User: How does this 63-residue minibinder sit on its target, the anaerobic ribonucleoside-triphosphate reductase activating protein from Prosthecochloris?

Starting design: MEEKYERLLRKLKILKKEYKRVWARPDYDSPKNKKKLKDLVKKMEEVIKELEKIIEEIQRENN

Target: MNRVVSATPGELVAHGEKAVSAVLPGGFLKQSFIDWPGHIAAVLYTTGCNMRCVYCHNPGLVRPELIRPYGAAECRRIADWLVGNRNLLDGVVVSGGEPTLQRRLPGFLQWLRSCGFRVKLDTNGTNPQLLEELLHEHLVDAVSMDLKAPLELEAHREVCGRGITSAMVDRISRSLELLQAWDGEVEIRSTLFRPFHDHRAIREMYRSVTGTWTIQSYSPRVTLESMEAAPCEKEDILDMLGAGDDKAVGIRFR

The predicted pose of the binder on its target:
């Protein structure tokens, strides 16, 4: 049940430090226009991830030796800023490494909603059980799920690292099914790179997505590893799918 | 100061509506609409920066 809260700014701040701290954040962006298109949103990045993607943009949130969660003082500053500036924003995007690793994610999302924010969750889909709970409890307004490779073990291992198991791929497949059946705002998005995403991989991924497939721009500024790969070009992707127009084939480039 | 805050907030609302409208178009990624989106983002960033300053000043005065 989504509760309309009449709490004062002081009451929201008193609970905010704890709520923010509970998801072990390692990054905060006061506003973004690209992480939730058509919205003005803050972005909070949680630490920790159960993947080691070759094109990970946030290695400081993923590698155990680099992870530095914010301390209490910074979490308090974030909570204070969110409460004080809530009228400037539409919502908050919760991203990071993998937010669904955080046991206290539901409580944090509840706090965000109590502040009056709409909530978008970015996820790699490896926790369909928690995801289903968040959808059922109406704790998120939008979900963006990464589809990193075809739903096959070897394909996922090439992109996401050797630690990927068959059980994880099954979980990703279930999350994809849950989200594509959900009546909320869903984005299934991918970043595509040669040589990992060849003609077969792109066709298989396309077939897995029943609605619009979002292909996200790659930023080479920060990566988990030094990359020998190059982004797939829009024209090449459309050619591989036999299309001259991305709108005709249900693809959105952003 | 409160008059300026309300005026800027109304301006932000108007800019945000137009930003959402352009982004929702099928041709959002045309060169014309890409430029329009960039211009809107720049304007919104300027307004948000001013609003944030006003909020900070109000918070200092209340402490």
């Amino acid at each position: 049940m989504n509760r309309v809260v009449s709490a004062t700014p002081g009451e929201l701040v008193a609970h905010g430090e704890k709520a923010v701290s509970a998801v072990l954040p390692g990054g905060f962006l006061k506003q973004s226009f690209i992480d939730w298109p058509g919205h003005i949103a803050a972005v909070l990045y949680t630490t920790g991830c159960n993947m080691r993607c070759v094109y990970c943009h946030n290695p400081g949130l993923v590698r155990p030796e680099l992870i530095r969660p914010y301390g209490a003082a910074e979490c308090r500053r974030i909570a204070d800023w969110l409460v004080g500036n809530r009228n400037l924003l539409d919502g908050v995007v919760v991203s990071g490494g993998e937010p669904t690793l955080q046991r206290r994610l539901p409580g944090f999302l509840q706090w965000l909603r109590s502040c009056g924010f709409r909530v978008k969750l970015d996820t790699n889909g490896t926790n369909p059980q928690l995801l289903e709970e968040l959808l059922h409890e109406h704790l998120v307004d939008a979900v963006s799920m990464d589809l990193k490779a075809p739903l096959e073990l070897e394909a996922h291992r090439e992109v996401c690292g050797r630690g990927i198991t068959s059980a994880m791929v099954d979980r990703i497949s279930r999350s994809l099914e849950l989200l594509q059946a959900w009546d909320g705002e869903v984005e299934i998005r991918s970043t595509l790179f040669r040589p990992f995403h060849d003609h077969r991989a792109i066709r298989e991924m396309y077939r897995s997505v029943t609605g619009t497939w979002t292909i996200q721009s790659y930023s080479p500024r920060v990566t988990l590893e030094s990359m020998e790969a190059a982004p797939c070009e829009k024209e090449d992707i459309l050619d591989m799918l036999g299309a001259g127009d991305d709108k005709a084939v249900g693809i959105r480039f952003r | 100061m409160e008059e300026k805050y309300e005026r800027l907030l109304r301006k932000l609302k108007i800019l945000k509506k137009e930003y959402k409208r352009v982004w929702a178009r099928p041709d959002y990624d045309s060169p014309k609409n890409k430029k329009k989106l960039k211009d809107l983002v720049k304007k919104m960033e300027e307004v948000i920066k001013e609003l944030e300053k006003i909020i900070e000043e109000i918070q200092r005065e209340n402490n």

Expert: It uses two helices and their connecting loop. Helix 1 runs past target P37, G38, I40 and D90, the loop reaches K234, R252 and F253, and helix 2 covers F33, I40, W81 and L88. All structures and binding changes here are computed, not measured.

User: Binder L12, in helix 1, grazes target I40 and L88. Is L12->Y predicted to be affinity-enhancing, affinity-reducing or affinity-neutral?

Expert: Strongly affinity-reducing, in the prediction. Y12 lies against both residues and hydrogen-bonds to the L88 backbone, but binder I48 loses target I40, and binder W23 loses its backbone bond to target R252. The bulky ring may unsettle the wider fit.

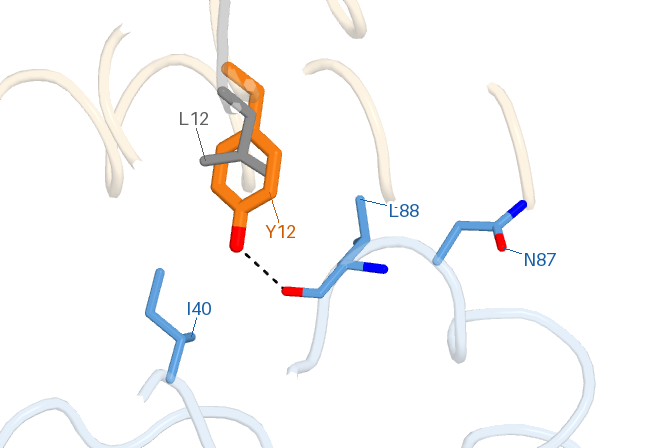
L12->Y beside target I40, N87 and L88, with the old side chain gray, the new one orange and target residues blue. Each close-up shows one of several predicted models, with close polar atoms joined by dashes; only those that persist from model to model count as bonds in the text.

User: Tag L12->S, at that same lightly touching leucine: better, worse or tie?

Expert: Worse, as modelled. Serine keeps no stable target contact, suggesting that even leucine's light hydrophobic touch is useful.

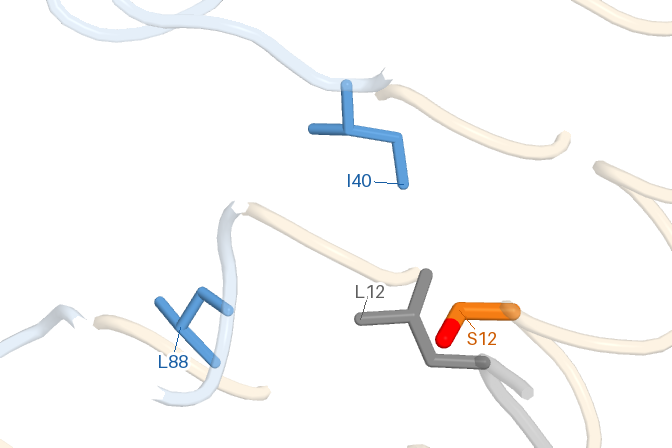
L12->S beside target I40 and L88.

User: Binder K16, in helix 1, touches target I40 and forms a salt bridge with D90, while loop residue P26 has no lasting partner. Could K16->R + P26->R cost some grip?

Expert: No, the predicted grip tightens, and this becomes the reference, the best design so far. R16 keeps those contacts and hydrogen-bonds to the backbone of target N87 and L89. R26 pairs with target D245 and touches K247. Arginine's reach may help at either site, but the step cannot separate them.

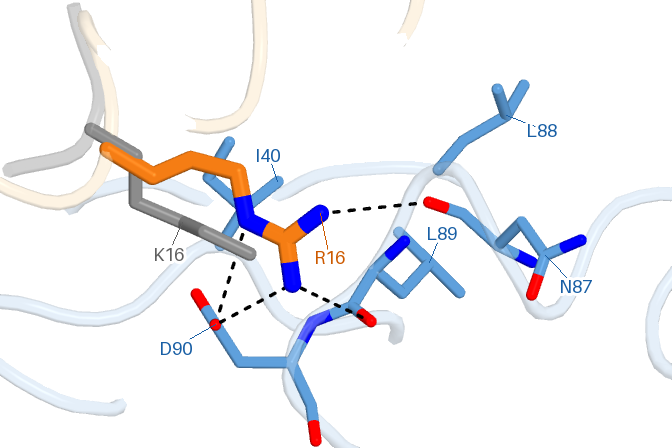
K16->R beside target I40, N87, L88, L89 and D90.

User: Binder I48, in helix 2, rests on target Q31 and I40. How would you categorise I48->F?

Expert: As affinity-enhancing, by prediction, so it joins both arginines in the reference. F48 retains those partners and adds target F33, W81, L88 and L89. The ring probably fills a hydrophobic hollow that isoleucine only partly occupies.

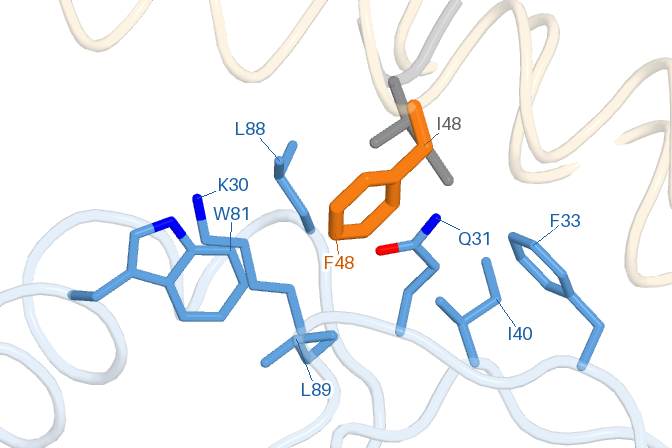
I48->F among target Q31, F33, I40, W81, L88 and L89.

User: Binder E45, in helix 2, leans on target F33. Is E45->S better, worse or a tie?

Expert: A predicted tie, so the reference keeps E45. Serine only brushes target Q31 and F33, which suggests that glutamate's contact with the ring contributes little.

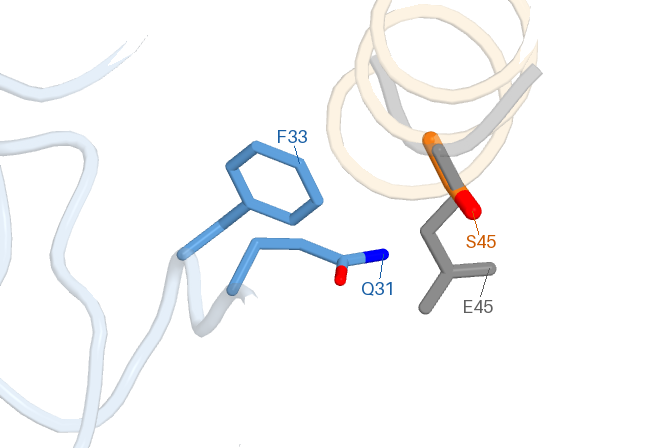
E45->S beside target Q31 and F33.

User: Binder W23, in helix 1, lies against target P37, R252 and R254, and its backbone hydrogen-bonds to R252. Could W23->S weaken the hold?

Expert: Yes, the modelled hold loosens sharply. The backbone bond survives, but the side-chain packing disappears, and binder Y19 loses target P37. The broad indole ring seems to anchor this end.

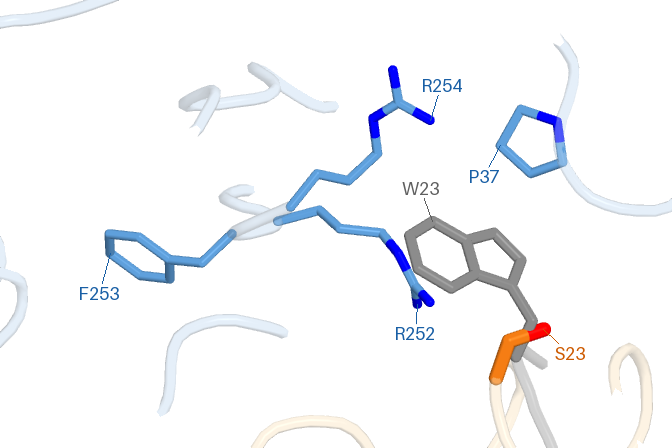
W23->S beside target P37, R252, F253 and R254.

User: Binder K4, early in helix 1, has no regular target contact. Which category fits K4->R?

Expert: Affinity-neutral, as computed, and it is not kept. Arginine finds no partner either, as expected for a charge-preserving swap away from the interface.

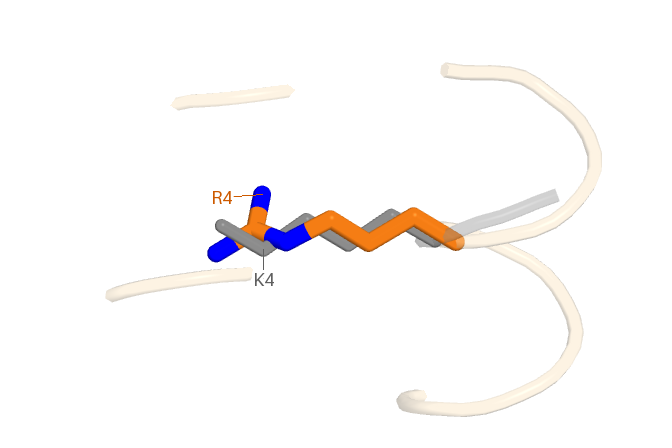
K4->R, with no target residue near enough to draw.

User: In helix 2, binder M44 touches target F33, while E61 has no steady partner. What tag does M44->F + E61->D get?

Expert: Worse, by a large predicted margin. F44 meets target F33 and I40, binder E45 loses F33, and D61 stays unengaged. Another ring near binder F48 may crowd the patch, although aspartate also suits helices poorly, and neither edit is tested alone.

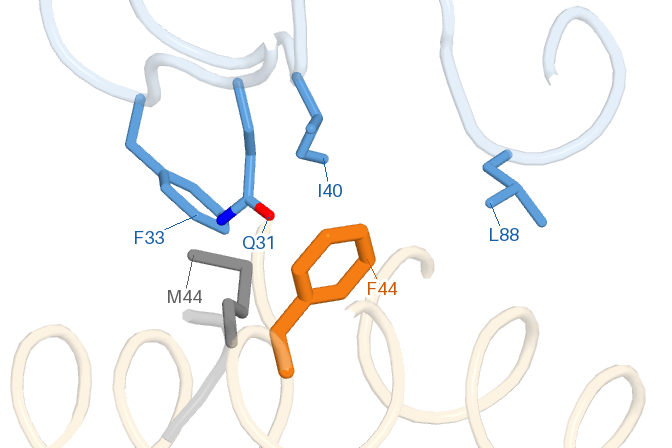
M44->F beside target Q31, F33, I40 and L88.

User: Binder Q59, late in helix 2, skims target G84. Could Q59->R cost any grip?

Expert: No, the predicted grip stays about as before, and Q59 remains. Arginine makes no persistent contact, so this position appears peripheral.

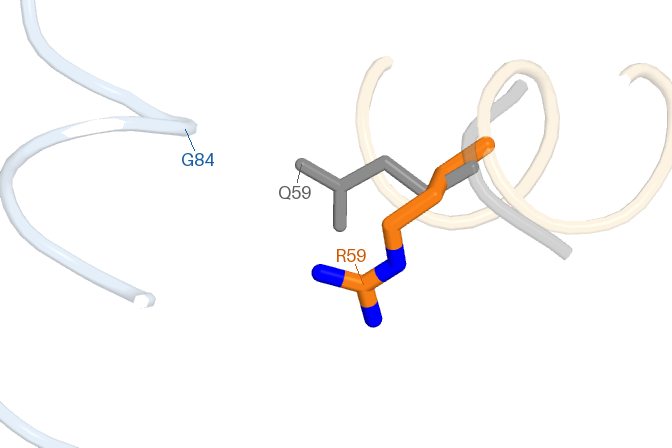
Q59->R near target G84.

User: In helix 1, binder Y5 grazes target N87 and L88, and L12 now rests on target I40. Categorise Y5->M + L12->A.

Expert: Severely affinity-reducing, by prediction. No reliable placement of the binder emerges, so contacts cannot explain it. Shrinking L12 would fit the earlier serine result, but losing Y5 may matter too.

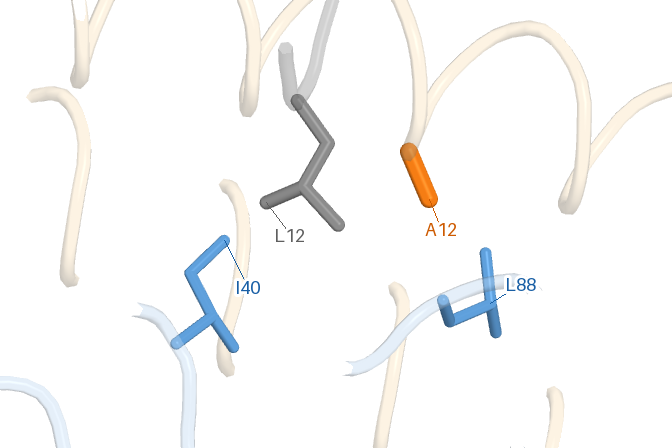
L12->A beside target I40 and L88.

User: Back to binder W23, against target P37, R252 and R254. Better, worse or tie for W23->E?

Expert: Worse, in the model. Glutamate keeps the backbone bond and adds a salt bridge to R252, but the ring's packing is gone. Matching the arginine's charge apparently cannot replace covering this surface.

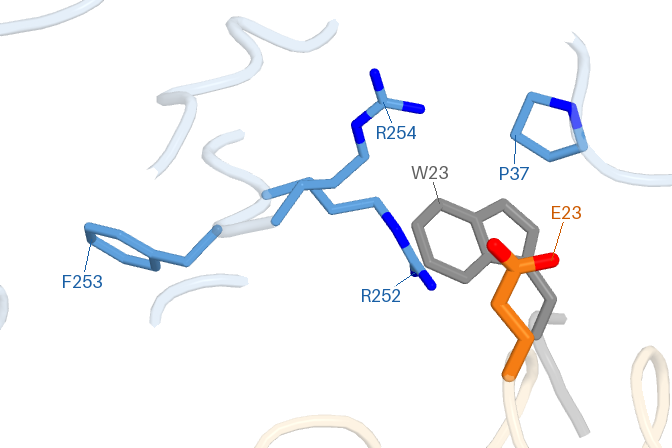
W23->E beside target P37, R252, F253 and R254.

User: Binder L12 touches target I40, and binder E45 touches target F33. Could L12->Y + E45->S loosen the grip?

Expert: Yes, it is predicted to loosen. Y12 meets target L88 and hydrogen-bonds to its backbone and to Q31, while S45 only skims Q31 and F33. Binder R16 loses its salt bridge to target D90, which pairs with binder K20 instead. Since E45->S alone ties, tyrosine is the likelier cause.

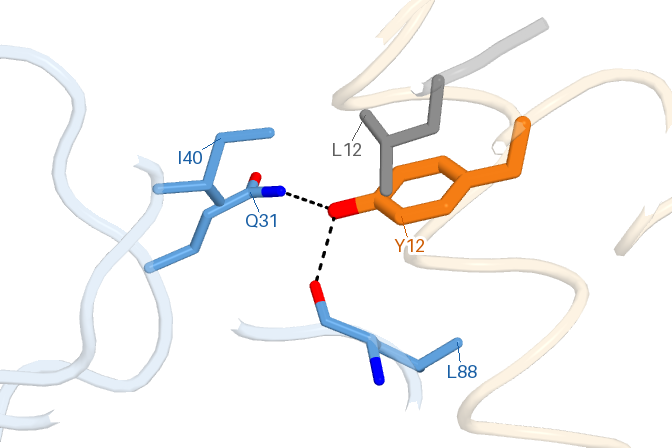
L12->Y beside target Q31, I40 and L88.

User: With binder W23 covering target P37, R252 and R254, and binder Q59 just reaching target G84, where does W23->S + Q59->R fall?

Expert: It is computed to be affinity-reducing. R59 now touches G84 and hydrogen-bonds to its backbone, but S23 retains only the backbone bond to R252. The single edits point to the missing tryptophan as the cause.

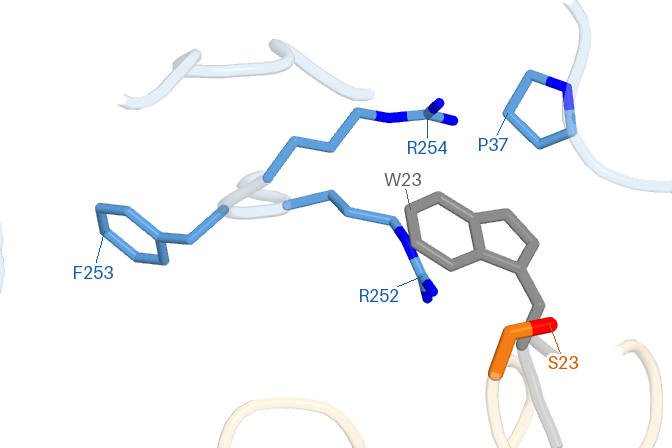
W23->S near target P37, R252, F253 and R254.

User: Binder R16 contacts target G38 and I40 and forms a salt bridge with D90. Tag R16->Q.

Expert: Tie, as predicted, so R16 stays. Glutamine still touches I40 and hydrogen-bonds to D90 and the G38 backbone. Neutral hydrogen bonds seem able to stand in for the charge pair.

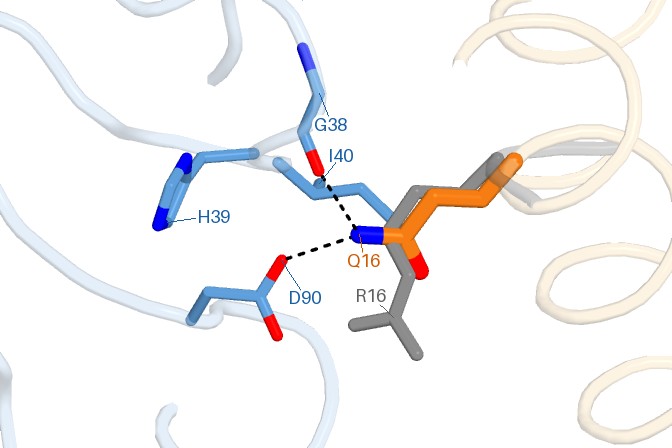
R16->Q beside target G38, H39, I40 and D90.

User: Binder R25, in the loop, brushes target R252, and binder I55, in helix 2, sits on target N85 and L88. Could R25->K + I55->N cost some hold?

Expert: Yes, the expected hold weakens. K25 has no stable contact, and N55 trades packing for hydrogen bonds to target N85 and the G84 backbone. Losing hydrophobic cover on L88 is a plausible reason, though neither edit is isolated.

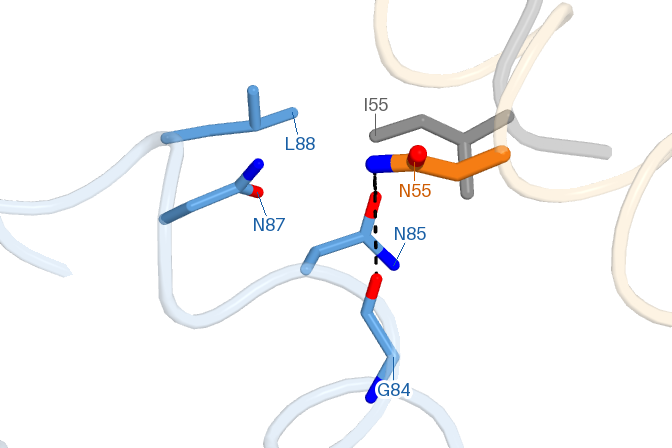
I55->N beside target G84, N85, N87 and L88.

User: Binder L51, in helix 2, also rests on target L88. Does L51->E enhance affinity, reduce it or leave it alone?

Expert: It greatly reduces predicted affinity. Glutamate still touches L88, but the binder shifts and its W23 loses the backbone bond to target R252. A charge is probably costly against this hydrophobic surface.

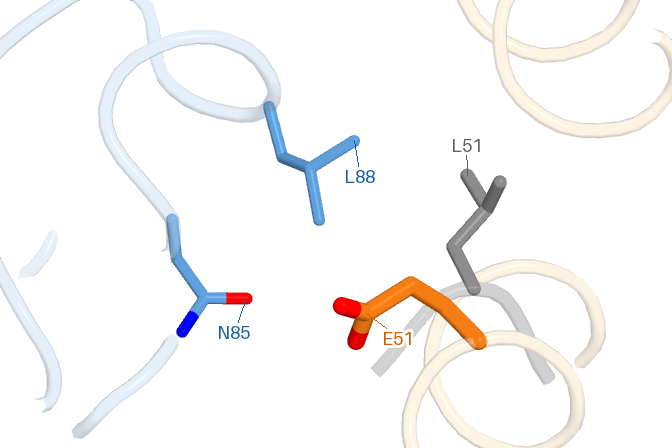
L51->E beside target N85 and L88.

User: Binder K20, in helix 1, touches target G38. Binder E52, in helix 2, forms a salt bridge with target K30 and a hydrogen bond with W81. Your tag for K20->R + E52->Q?

Expert: A modelled tie, leaving the reference unchanged. R20 adds a hydrogen bond to the G38 backbone, while Q52 only rests against W81. The gain and losses may cancel, or each may matter little.

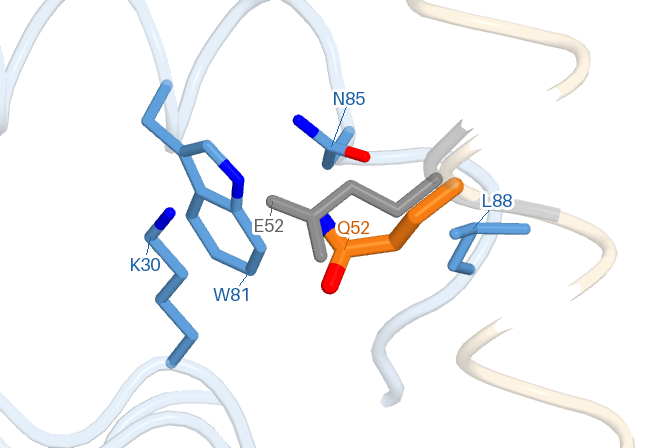
E52->Q beside target K30, W81, N85 and L88.

User: Which design comes out best, and what does this target want?

Expert: The best carries K16->R + P26->R + I48->F. It is predicted to bind far better than the start, with a confidently modelled interface.

Final design: MEEKYERLLRKLKILRKEYKRVWARRDYDSPKNKKKLKDLVKKMEEVFKELEKIIEEIQRENN

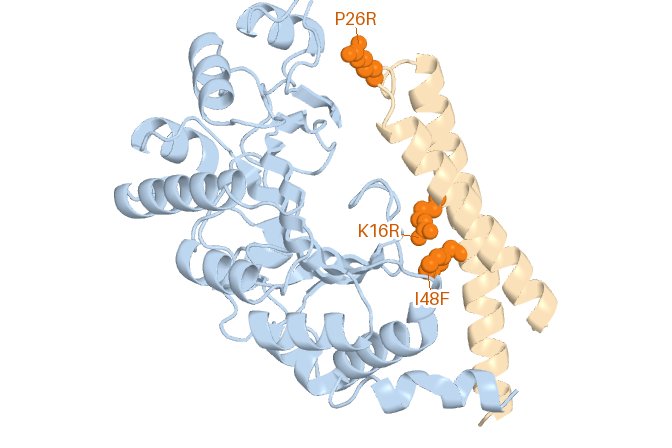
The final complex, with the target pale blue, the binder pale orange and side chains that differ from the start as orange spheres.

The predictions favor an aromatic anchor on each helix: binder F48 in the hollow lined by target F33, I40, W81, L88 and L89, and binder W23 across target P37, R252 and R254. Around them they favor medium-sized hydrophobic side chains, with binder L12 on target I40 and binder L51 on target L88. Binder M44 and I55 probably belong in that group, though their evidence comes from paired edits.

At binder position 16, a long hydrogen-bond donor facing target D90 suits the site, whether arginine or glutamine. Binder R26 has no steady contact in the final complex, so its contribution is uncertain. Positions 4, 45 and 59 tolerate the swaps tried, as do 20 and 52 together.

The predictions argue against shrinking binder L12 or enlarging it to tyrosine, replacing W23 with a small or acidic residue, and putting a negative charge at 51. On this surface, new hydrogen bonds and salt bridges do not appear to repay lost hydrophobic packing.